Shaping a minibinder for ubiquitin-conjugating enzyme E2 2

The starting design is a three-helix minibinder of 68 residues: GGRRMTNREVIRELERFGRMLAAGASARELRRILKQALYFFENYPQNLYIQYLAREVFAEAARQLRAQ

Its target is ubiquitin-conjugating enzyme E2 2: MAERILMNEYKELQKEEWVHVELKDDNIFRWEVALIVLNPTSLYYGGYFKAEMRFPKRYPYEPPEFKFSRPLWHPNIYKDGKLCISILHQPGDDEMSGELASERWSPAQRVESVLLSIISLLDDAEVSSPANVDAGVMLRKQPDEYKRKVKENVETSKRDIPAGFKMPEKAETKPPPKEDLDDDFWCESDEESFGEDSDGDMEFG

Backbone model:
């Protein structure tokens, strides 16, 4: 079961330019991935961030493990390369963490969503519960020094680009979502008093 | 001209839409979710996670609206 799911996800991810995936020792439960940051406004632009993913035999009912191969200076990344991100936490592992159960791992999560969430976290660190306190303090109090350390990490990461690998320069453009719905659905008045934003908290239940 | 939402705020809103869709949403709510998801997709093109979530939310909202 897990092997078939992982093989399908592996094949789909091989089509994407923002990630490079390979199997370690031809083992479908151990992936070598590289995250390629293609947003030119990102501090991480042009980086090739290698990581290892390990999948439990009960995948997708249990989350994968993810670990960067090189140290990255980031509030949510431990010095050994492990990542502190709620999407990889099993429900019920830490009831006192302040994380909502709906923000944690579920069998509906895909490797694609995990990896995209990690890329997004690079530029939008979660500062409320840092894995690296010093990086969190530096981000807040010494932003120019933080940027310099990140740029050093980006340059170091490029050493891991495989020989002959052609780095993409930008992400492939995808068409906007649409449906064959009547124009009436799109042109309905918004005069109802549903104009205030919801509270900032989102729960996935 | 109000303040543009941050990436984190957008992600939280898209996740909230996901919860509304899982609980079942009215036709009015579905139309608003469709409009907002498309707005986020078009206005946050450089955040691939927002792009992913916006597509997922839009597709599910559209599917539910057709079922009504």
């Amino acid at each position: 079961m897990a092997e078939r799911i992982l093989m399908n996800e592996y094949k789909e991810l091989q089509k994407e330019e923002w990630v490079h995936v390979e199997l370690k020792d031809d083992n479908i439960f151990r992936w070598e991935v590289a995250l390629i940051v293609l947003n030119p406004t990102s501090l991480y632009y042009g980086g090739y961030f290698k990581a290892e993913m390990r999948f439990p035999k009960r995948y997708p009912y249990e989350p994968p493990e993810f670990k960067f191969s090189r140290p990255l200076w980031h509030p949510n990344i431990y010095k050994d390369g492990k990542l502190c991100i709620s999407i990889l936490h099993q429900p019920g592992d830490d009831e006192m963490s302040g994380e909502l159960a709906s923000e944690r791992w579920s069998p509906a999560q895909r490797v694609e969503s995990v990896l995209l969430s990690i890329i997004s976290l690079l530029d939008d660190a979660e500062v409320s519960s840092p894995a690296n306190v010093d990086a969190g303090v530096m981000l807040r109090k010494q932003p120019d020094e933080y940027k310099r350390k990140v740029k050093e990490n980006v340059e170091t990461s490029k050493r891991d680009i495989p020989a002959g690998f052609k780095m993409p320069e930008k992400a492939e453009t995808k068409p906007p979502p649409k449906e064959d719905l009547d124009d009436d659905f799109w042109c309905e008045s918004d005069e109802e008093s549903f104009g205030e934003d919801s509270d900032g908290d989102m729960e996935f239940g | 001209g109000g303040r543009r939402m941050t990436n984190r705020e957008v992600i939280r809103e898209l996740e909230r839409f996901g919860r509304m869709l899982a609980a079942g949403a009215s036709a009015r709510e579905l139309r608003r979710i469709l409009k907002q998801a498309l707005y986020f997709f078009e206005n946050y093109p450089q955040n691939l996670y927002i792009q992913y979530l916006a597509r997922e939310v839009f597709a599910e909202a559209a599917r539910q609206l057709r079922a009504q």

The binder's third helix lays Leu48, Tyr49 and Tyr52 around target Leu116. Binder Phe41, Arg55 and Phe58 meet a target loop containing Pro175, Pro176 and Pro177, while helix 1 makes polar contacts near target Asp124. Every structure and binding effect here comes from computation, not experiment. Each design is built from the best so far, called the baseline.

Problem. Does the design with p.Asn7Glu and p.Gln46Val retain less affinity than the baseline?

Solution. No, it is predicted to retain about the same, and the baseline stays. Glu7 in helix 1 loses asparagine's hydrogen bond to target Asp124. Loop residue Val46 still rests against target Asn39, but its nonpolar side chain cannot bond to Thr41. The binder shifts and its Arg8 gains a salt bridge to Asp124, perhaps offsetting these and other losses.

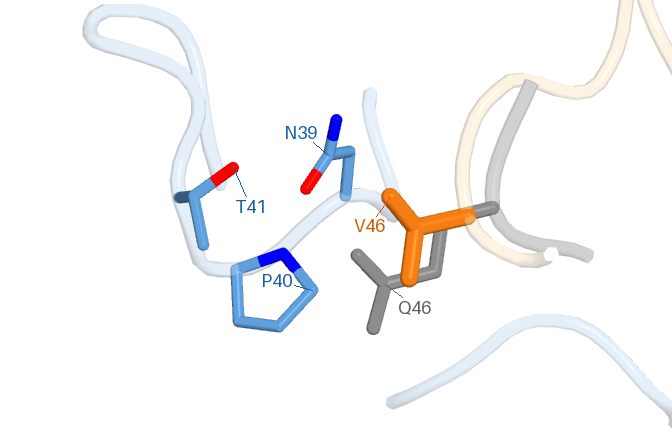
The p.Gln46Val change, with the old side chain gray, the new one orange, and target Asn39, Pro40 and Thr41 blue. The close-ups each come from a single predicted structure, whose polar contacts are dashed; the description keeps to bonds found in a majority of the models.

Problem. Where does the design with p.Arg16Val and p.Arg55Tyr land relative to the baseline?

Solution. Far below it in predicted binding, with no reliable placement on the target. Arg16 in helix 1 has no stable contact to lose, whereas Arg55 in helix 3 hydrogen-bonds to the backbone of target Pro175. A rigid ring may be unable to reproduce that bond, though either change could be responsible.

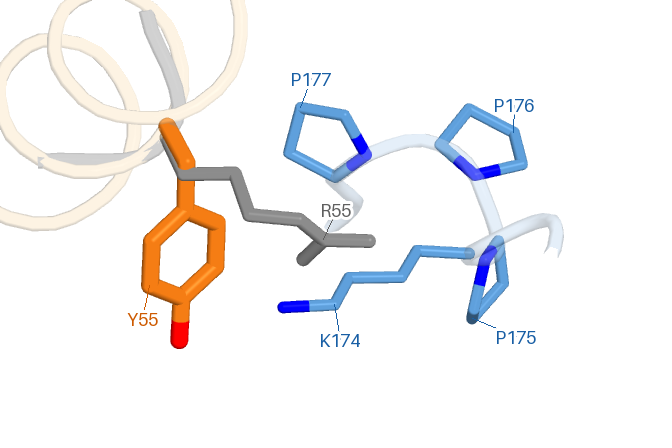
The p.Arg55Tyr change, overlaid on the earlier pose beside target Lys174 to Pro177.

Problem. How does the design with p.Leu14Glu, p.Arg32Ile and p.Leu65Ile stack up on binding?

Solution. Behind the baseline, the prediction says, and its position is uncertain. Leu65 in helix 3 leans on target Phe185, a fit that isoleucine's different branching might spoil. Arg32 in helix 2 only grazes target Asp190. Leu14 has no lasting target contact, but a charge there could disturb the binder's own packing.

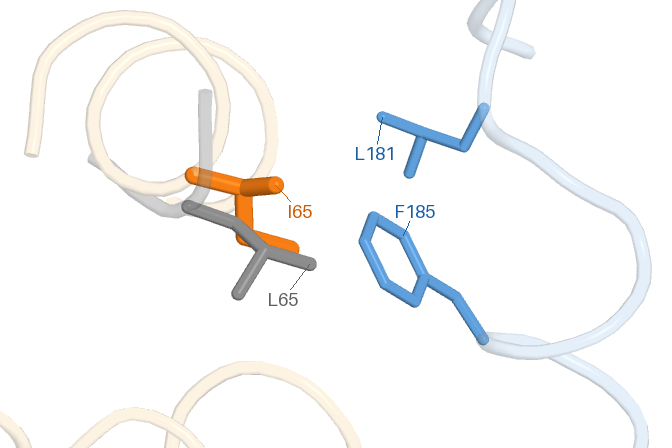
The p.Leu65Ile change, overlaid on the earlier pose beside target Leu181 and Phe185.

Problem. True or false: with p.Arg19Ala, p.Arg28His and p.Leu48Asn, the binder no longer binds as well as the baseline.

Solution. True, it is predicted to bind far less well, and no convincing complex emerges. Binder Arg19 merely brushes target Ser102 and Arg28 has no regular partner, but Leu48 nestles among target Trp18, Leu116 and Ala171. Putting a polar amide into that hydrophobic patch is the likeliest cost.

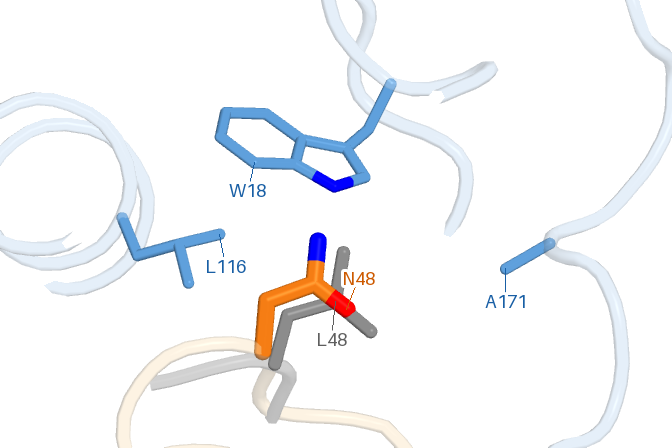
The p.Leu48Asn change, overlaid on the earlier pose beside target Trp18, Leu116 and Ala171.

Problem. Do p.Leu14Val and p.Tyr49Ser make this binder stickier?

Solution. No, it is expected to be far less sticky, with no clear docking position. Tyr49 covers Leu116, Ser117 and Ser120 on a target helix, and serine is probably too small to replace that surface. Shrinking binder Leu14, which lacks a steady target contact, could also loosen the fold.

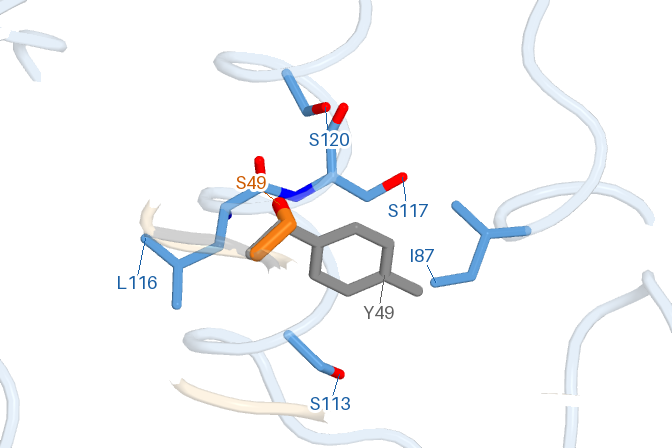
The p.Tyr49Ser change, overlaid on the earlier pose beside target Leu116, Ser117 and Ser120.

Problem. Predict the consequence of p.Arg16His and p.Arg55Phe for target engagement.

Solution. Much weaker engagement is predicted, without a dependable pose. Phenylalanine's side chain cannot donate Arg55's hydrogen bond to target Pro175. Both rings tried at position 55 fare poorly, but each comes with the loss of binder Arg16, so the effects remain entangled.

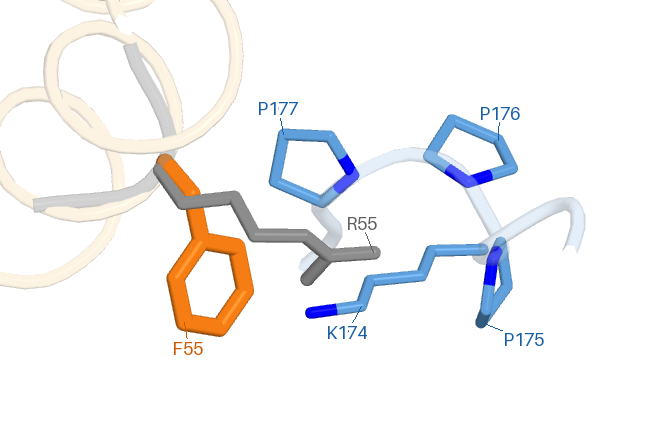
The p.Arg55Phe change, overlaid on the earlier pose beside target Lys174 to Pro177.

Problem. Does the design with p.Glu15Lys and p.Leu48Phe retain less affinity than the baseline?

Solution. No, it holds more predicted affinity, and both changes enter the baseline. Phe48 keeps target Trp18 and Ala171 and trades Leu116 for target Leu38, staying in hydrophobic company. Binder Leu65 lets go of target Phe185. Neither residue at position 15 in helix 1 makes a stable contact, although the charge reversal may suit this acidic target. Either change could supply the gain.

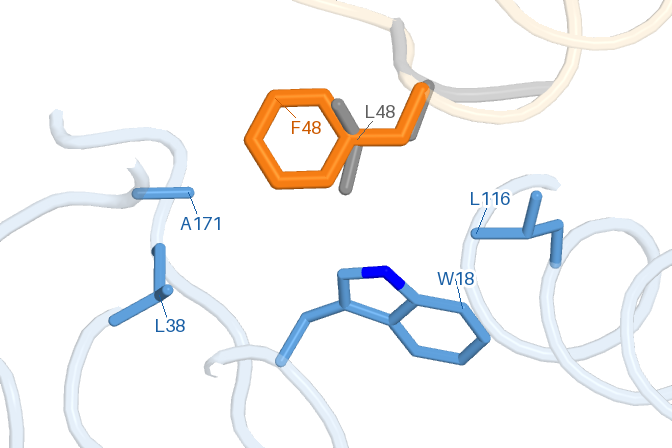
The p.Leu48Phe change among target Trp18, Leu38, Leu116 and Ala171.

Problem. Where do p.Arg8Tyr and p.Arg55Ala put the design relative to the baseline?

Solution. Far below it, by computation, with its placement unresolved. Arg8 in helix 1 bonds to the backbone of target Asp124 and Ala125 and pairs with Glu126, while Arg55 bonds to target Pro175. Tyrosine lacks the charge and alanine the reach, so two separate anchors probably go at once.

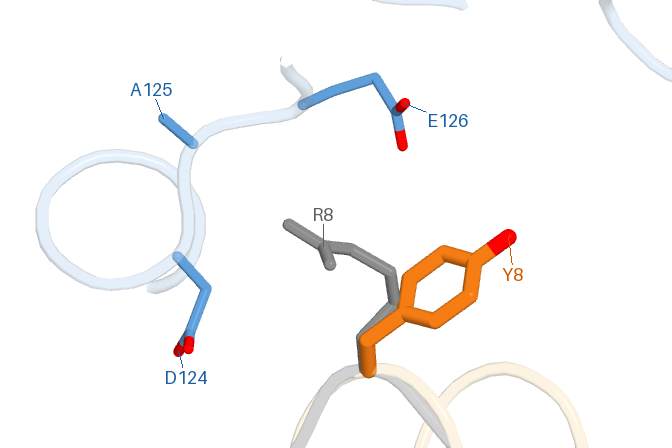
The p.Arg8Tyr change, overlaid on the earlier pose beside target Asp124, Ala125 and Glu126.

Problem. How does the design with p.Glu9Ile, p.Phe41Leu and p.Phe58Arg stack up against the baseline?

Solution. Far behind in modelled binding, and it finds no trustworthy pose. Binder Glu9 has no consistent target partner. Phe41 in helix 2 lies against target Pro175 to Pro177, and Phe58 in helix 3 against Pro177 to Glu179. Aromatic faces stack well on proline, so removing both plausibly releases this loop.

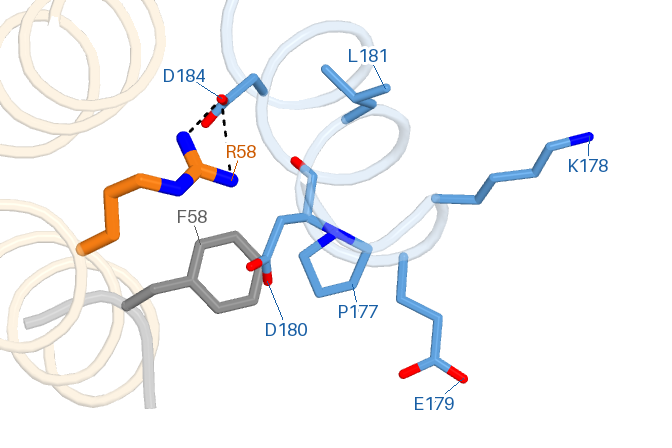
The p.Phe58Arg change near target Pro177, Lys178 and Glu179.

Problem. True or false: with p.Phe41Asp and p.Arg66Trp, the binder no longer binds as well as the baseline.

Solution. True, predicted binding falls sharply and the arrangement is uncertain. Asp41 offers the target's prolines a small charged group in place of a broad ring. Trp66, at the end of helix 3, cannot keep arginine's salt bridge to target Glu179. Both losses may count.

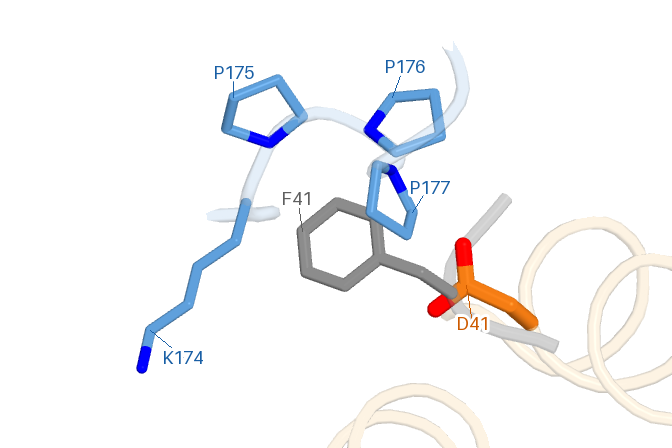
The p.Phe41Asp change near target Lys174 to Pro177.

Problem. Do p.Gln36Arg, p.Tyr49Leu and p.Phe58Trp make this binder stickier?

Solution. No, it is predicted to be less sticky. Leu49 keeps target Leu116 and Ser120 but loses Ser117, and Trp58 exchanges target Glu179 for Leu181. Position 36 in helix 2 has no firm contact either way. The binder shifts, regaining target Phe185 but breaking the hydrogen bonds from its Asn7 to Asp124 and its Asn47 to Ser120. Resizing hydrophobic residues may thus pull polar partners out of alignment.

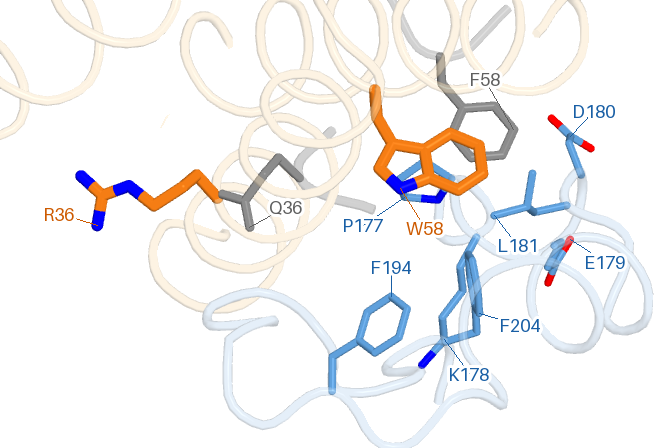
The p.Phe58Trp and p.Gln36Arg changes with target Pro177 to Leu181, Phe194 and Phe204.

Problem. Predict the consequence of p.Arg19Ala, p.Phe41Tyr and p.Glu42Tyr for target engagement.

Solution. Stronger engagement is expected, and all three changes join the baseline. Tyr41 keeps a ring on target Pro176 and Pro177 and adds a hydrogen bond to the Lys174 backbone, presumably through its hydroxyl. Tyr42 just skims Pro176, and Ala19 gives up the bond that Arg19 makes to target Ser102 in the outgoing baseline. As the pose moves, binder Arg12 gains target Leu100 and Glu103, and Lys15 settles against Ser102. No single change can claim the credit, but tolerance of Ala19 points further toward Asn48 as the cause of that earlier drop.

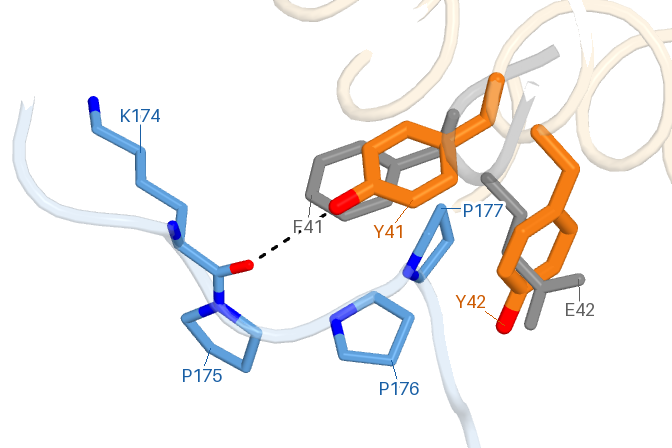
The p.Phe41Tyr and p.Glu42Tyr changes near target Lys174 to Pro177.

Problem. Does the design with p.Tyr41Arg, p.Tyr49Trp and p.Ala62Glu retain less affinity than the baseline?

Solution. Yes, far less in the prediction, with no well-defined complex. Arg41 removes the ring from the target's prolines. Trp49 may be too bulky for tyrosine's place along target Ser113, Leu116, Ser117 and Ser120. Ala62 in helix 3 touches target Glu179, so glutamate there could be repelled. Any of these might contribute.

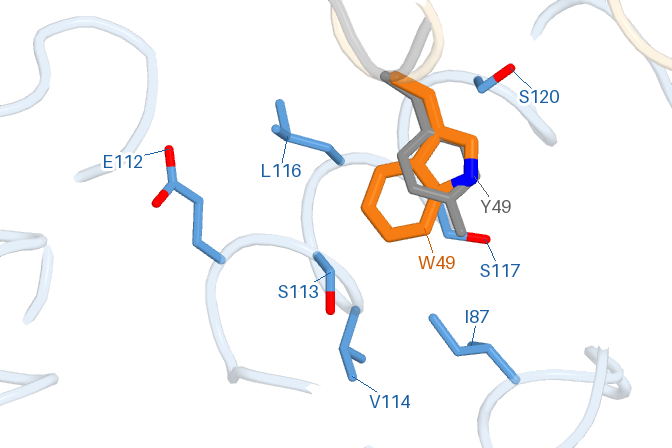
The p.Tyr49Trp change, overlaid on the earlier pose beside target Ser113, Leu116, Ser117 and Ser120.

Problem. Where does the design with p.Arg16Lys and p.Phe48Leu land relative to the baseline?

Solution. Above it in predicted binding, so both changes carry forward. Where Arg16 hardly reaches target Ser102, Lys16 lies against target Leu100 and keeps the positive charge. Leu48 returns to target Leu116 in place of target Leu38, while binder Arg31 loses its salt bridge to Glu188. Since each swap at position 48 has a companion change, neither leucine nor phenylalanine is shown to be superior.

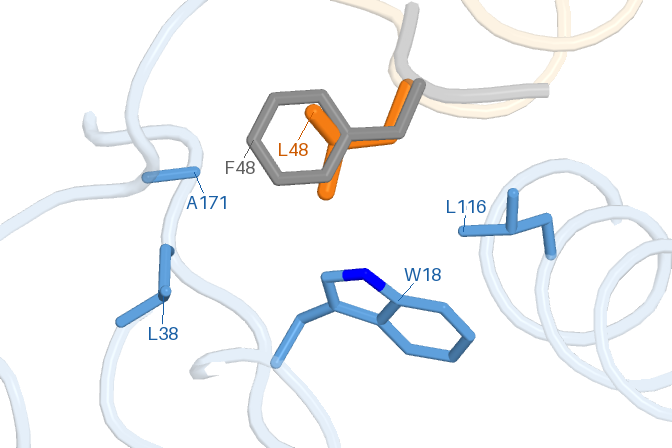
The p.Phe48Leu change among target Trp18, Leu38, Leu116 and Ala171.

Problem. How does the design with p.Arg31Phe and p.Arg66Tyr stack up on binding?

Solution. It is computed to fall behind the baseline. Phe31 in helix 2 meets target Trp186 but forfeits arginine's salt bridge to Glu191, and position 66 moves from target Leu181 to Phe185. Beside so acidic a stretch, new aromatic contacts may not repay the loss of positive charge.

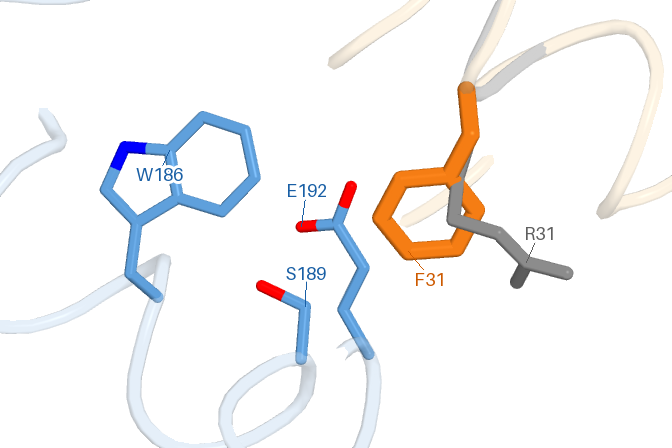
The p.Arg31Phe change near target Trp186, Ser189 and Glu192, with the old binder overlaid on the new pose.

Problem. True or false: with p.Arg12Lys and p.Ala62Ser, the binder no longer binds as well as the baseline.

Solution. True, it is predicted to bind less well. Arg12 in helix 1 bonds to the backbone of target Gly98, rests on Leu100 and forms a salt bridge with Glu103, whereas Lys12 only grazes Glu103. That suggests arginine's broad, bond-donating tip matters beyond its charge. However, Ser62 also loses alanine's contact with target Glu179, and the pose shifts.

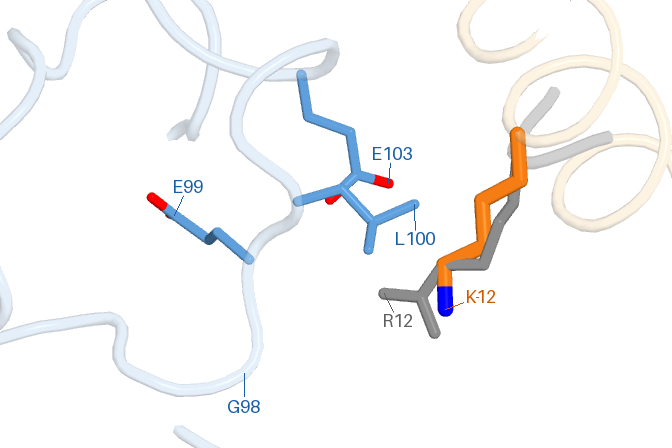
The p.Arg12Lys change near target Gly98, Leu100 and Glu103.

The best design overall carries p.Glu15Lys, p.Arg16Lys, p.Arg19Ala, p.Phe41Tyr and p.Glu42Tyr, with Leu48 restored. Its interface is confidently modelled, and its predicted binding is far better than the starting design's.

Its sequence is: GGRRMTNREVIRELKKFGAMLAAGASARELRRILKQALYFYYNYPQNLYIQYLAREVFAEAARQLRAQ

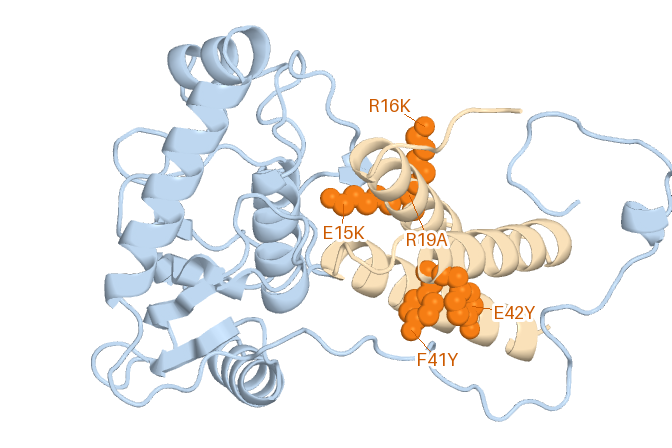
The final complex, with the target pale blue, the binder pale orange and side chains that differ from the start as orange spheres.

What does this target want from a binder? Because the changes come in groups, each preference is an inference. Around target Trp18 and Leu116, the predictions favor leucine or phenylalanine at binder position 48 and tyrosine at 49, alongside the untested Tyr52. Along the target's proline-rich loop, they favor a ring at binder position 41, with tyrosine adding a backbone hydrogen bond, together with Arg55, Phe58 and a small Ala62.

They also favor positive side chains on the binder: Arg8 near target Asp124 and Ala125, Arg12, Lys15 and Lys16 around target Leu100 to Glu103, and Arg31 opposite target Glu191. They disfavor polar or charged replacements at binder positions 48 and 58, a charge at 41, resizing Tyr49, an acid facing target Glu179, and trading interface arginines for aromatic rings.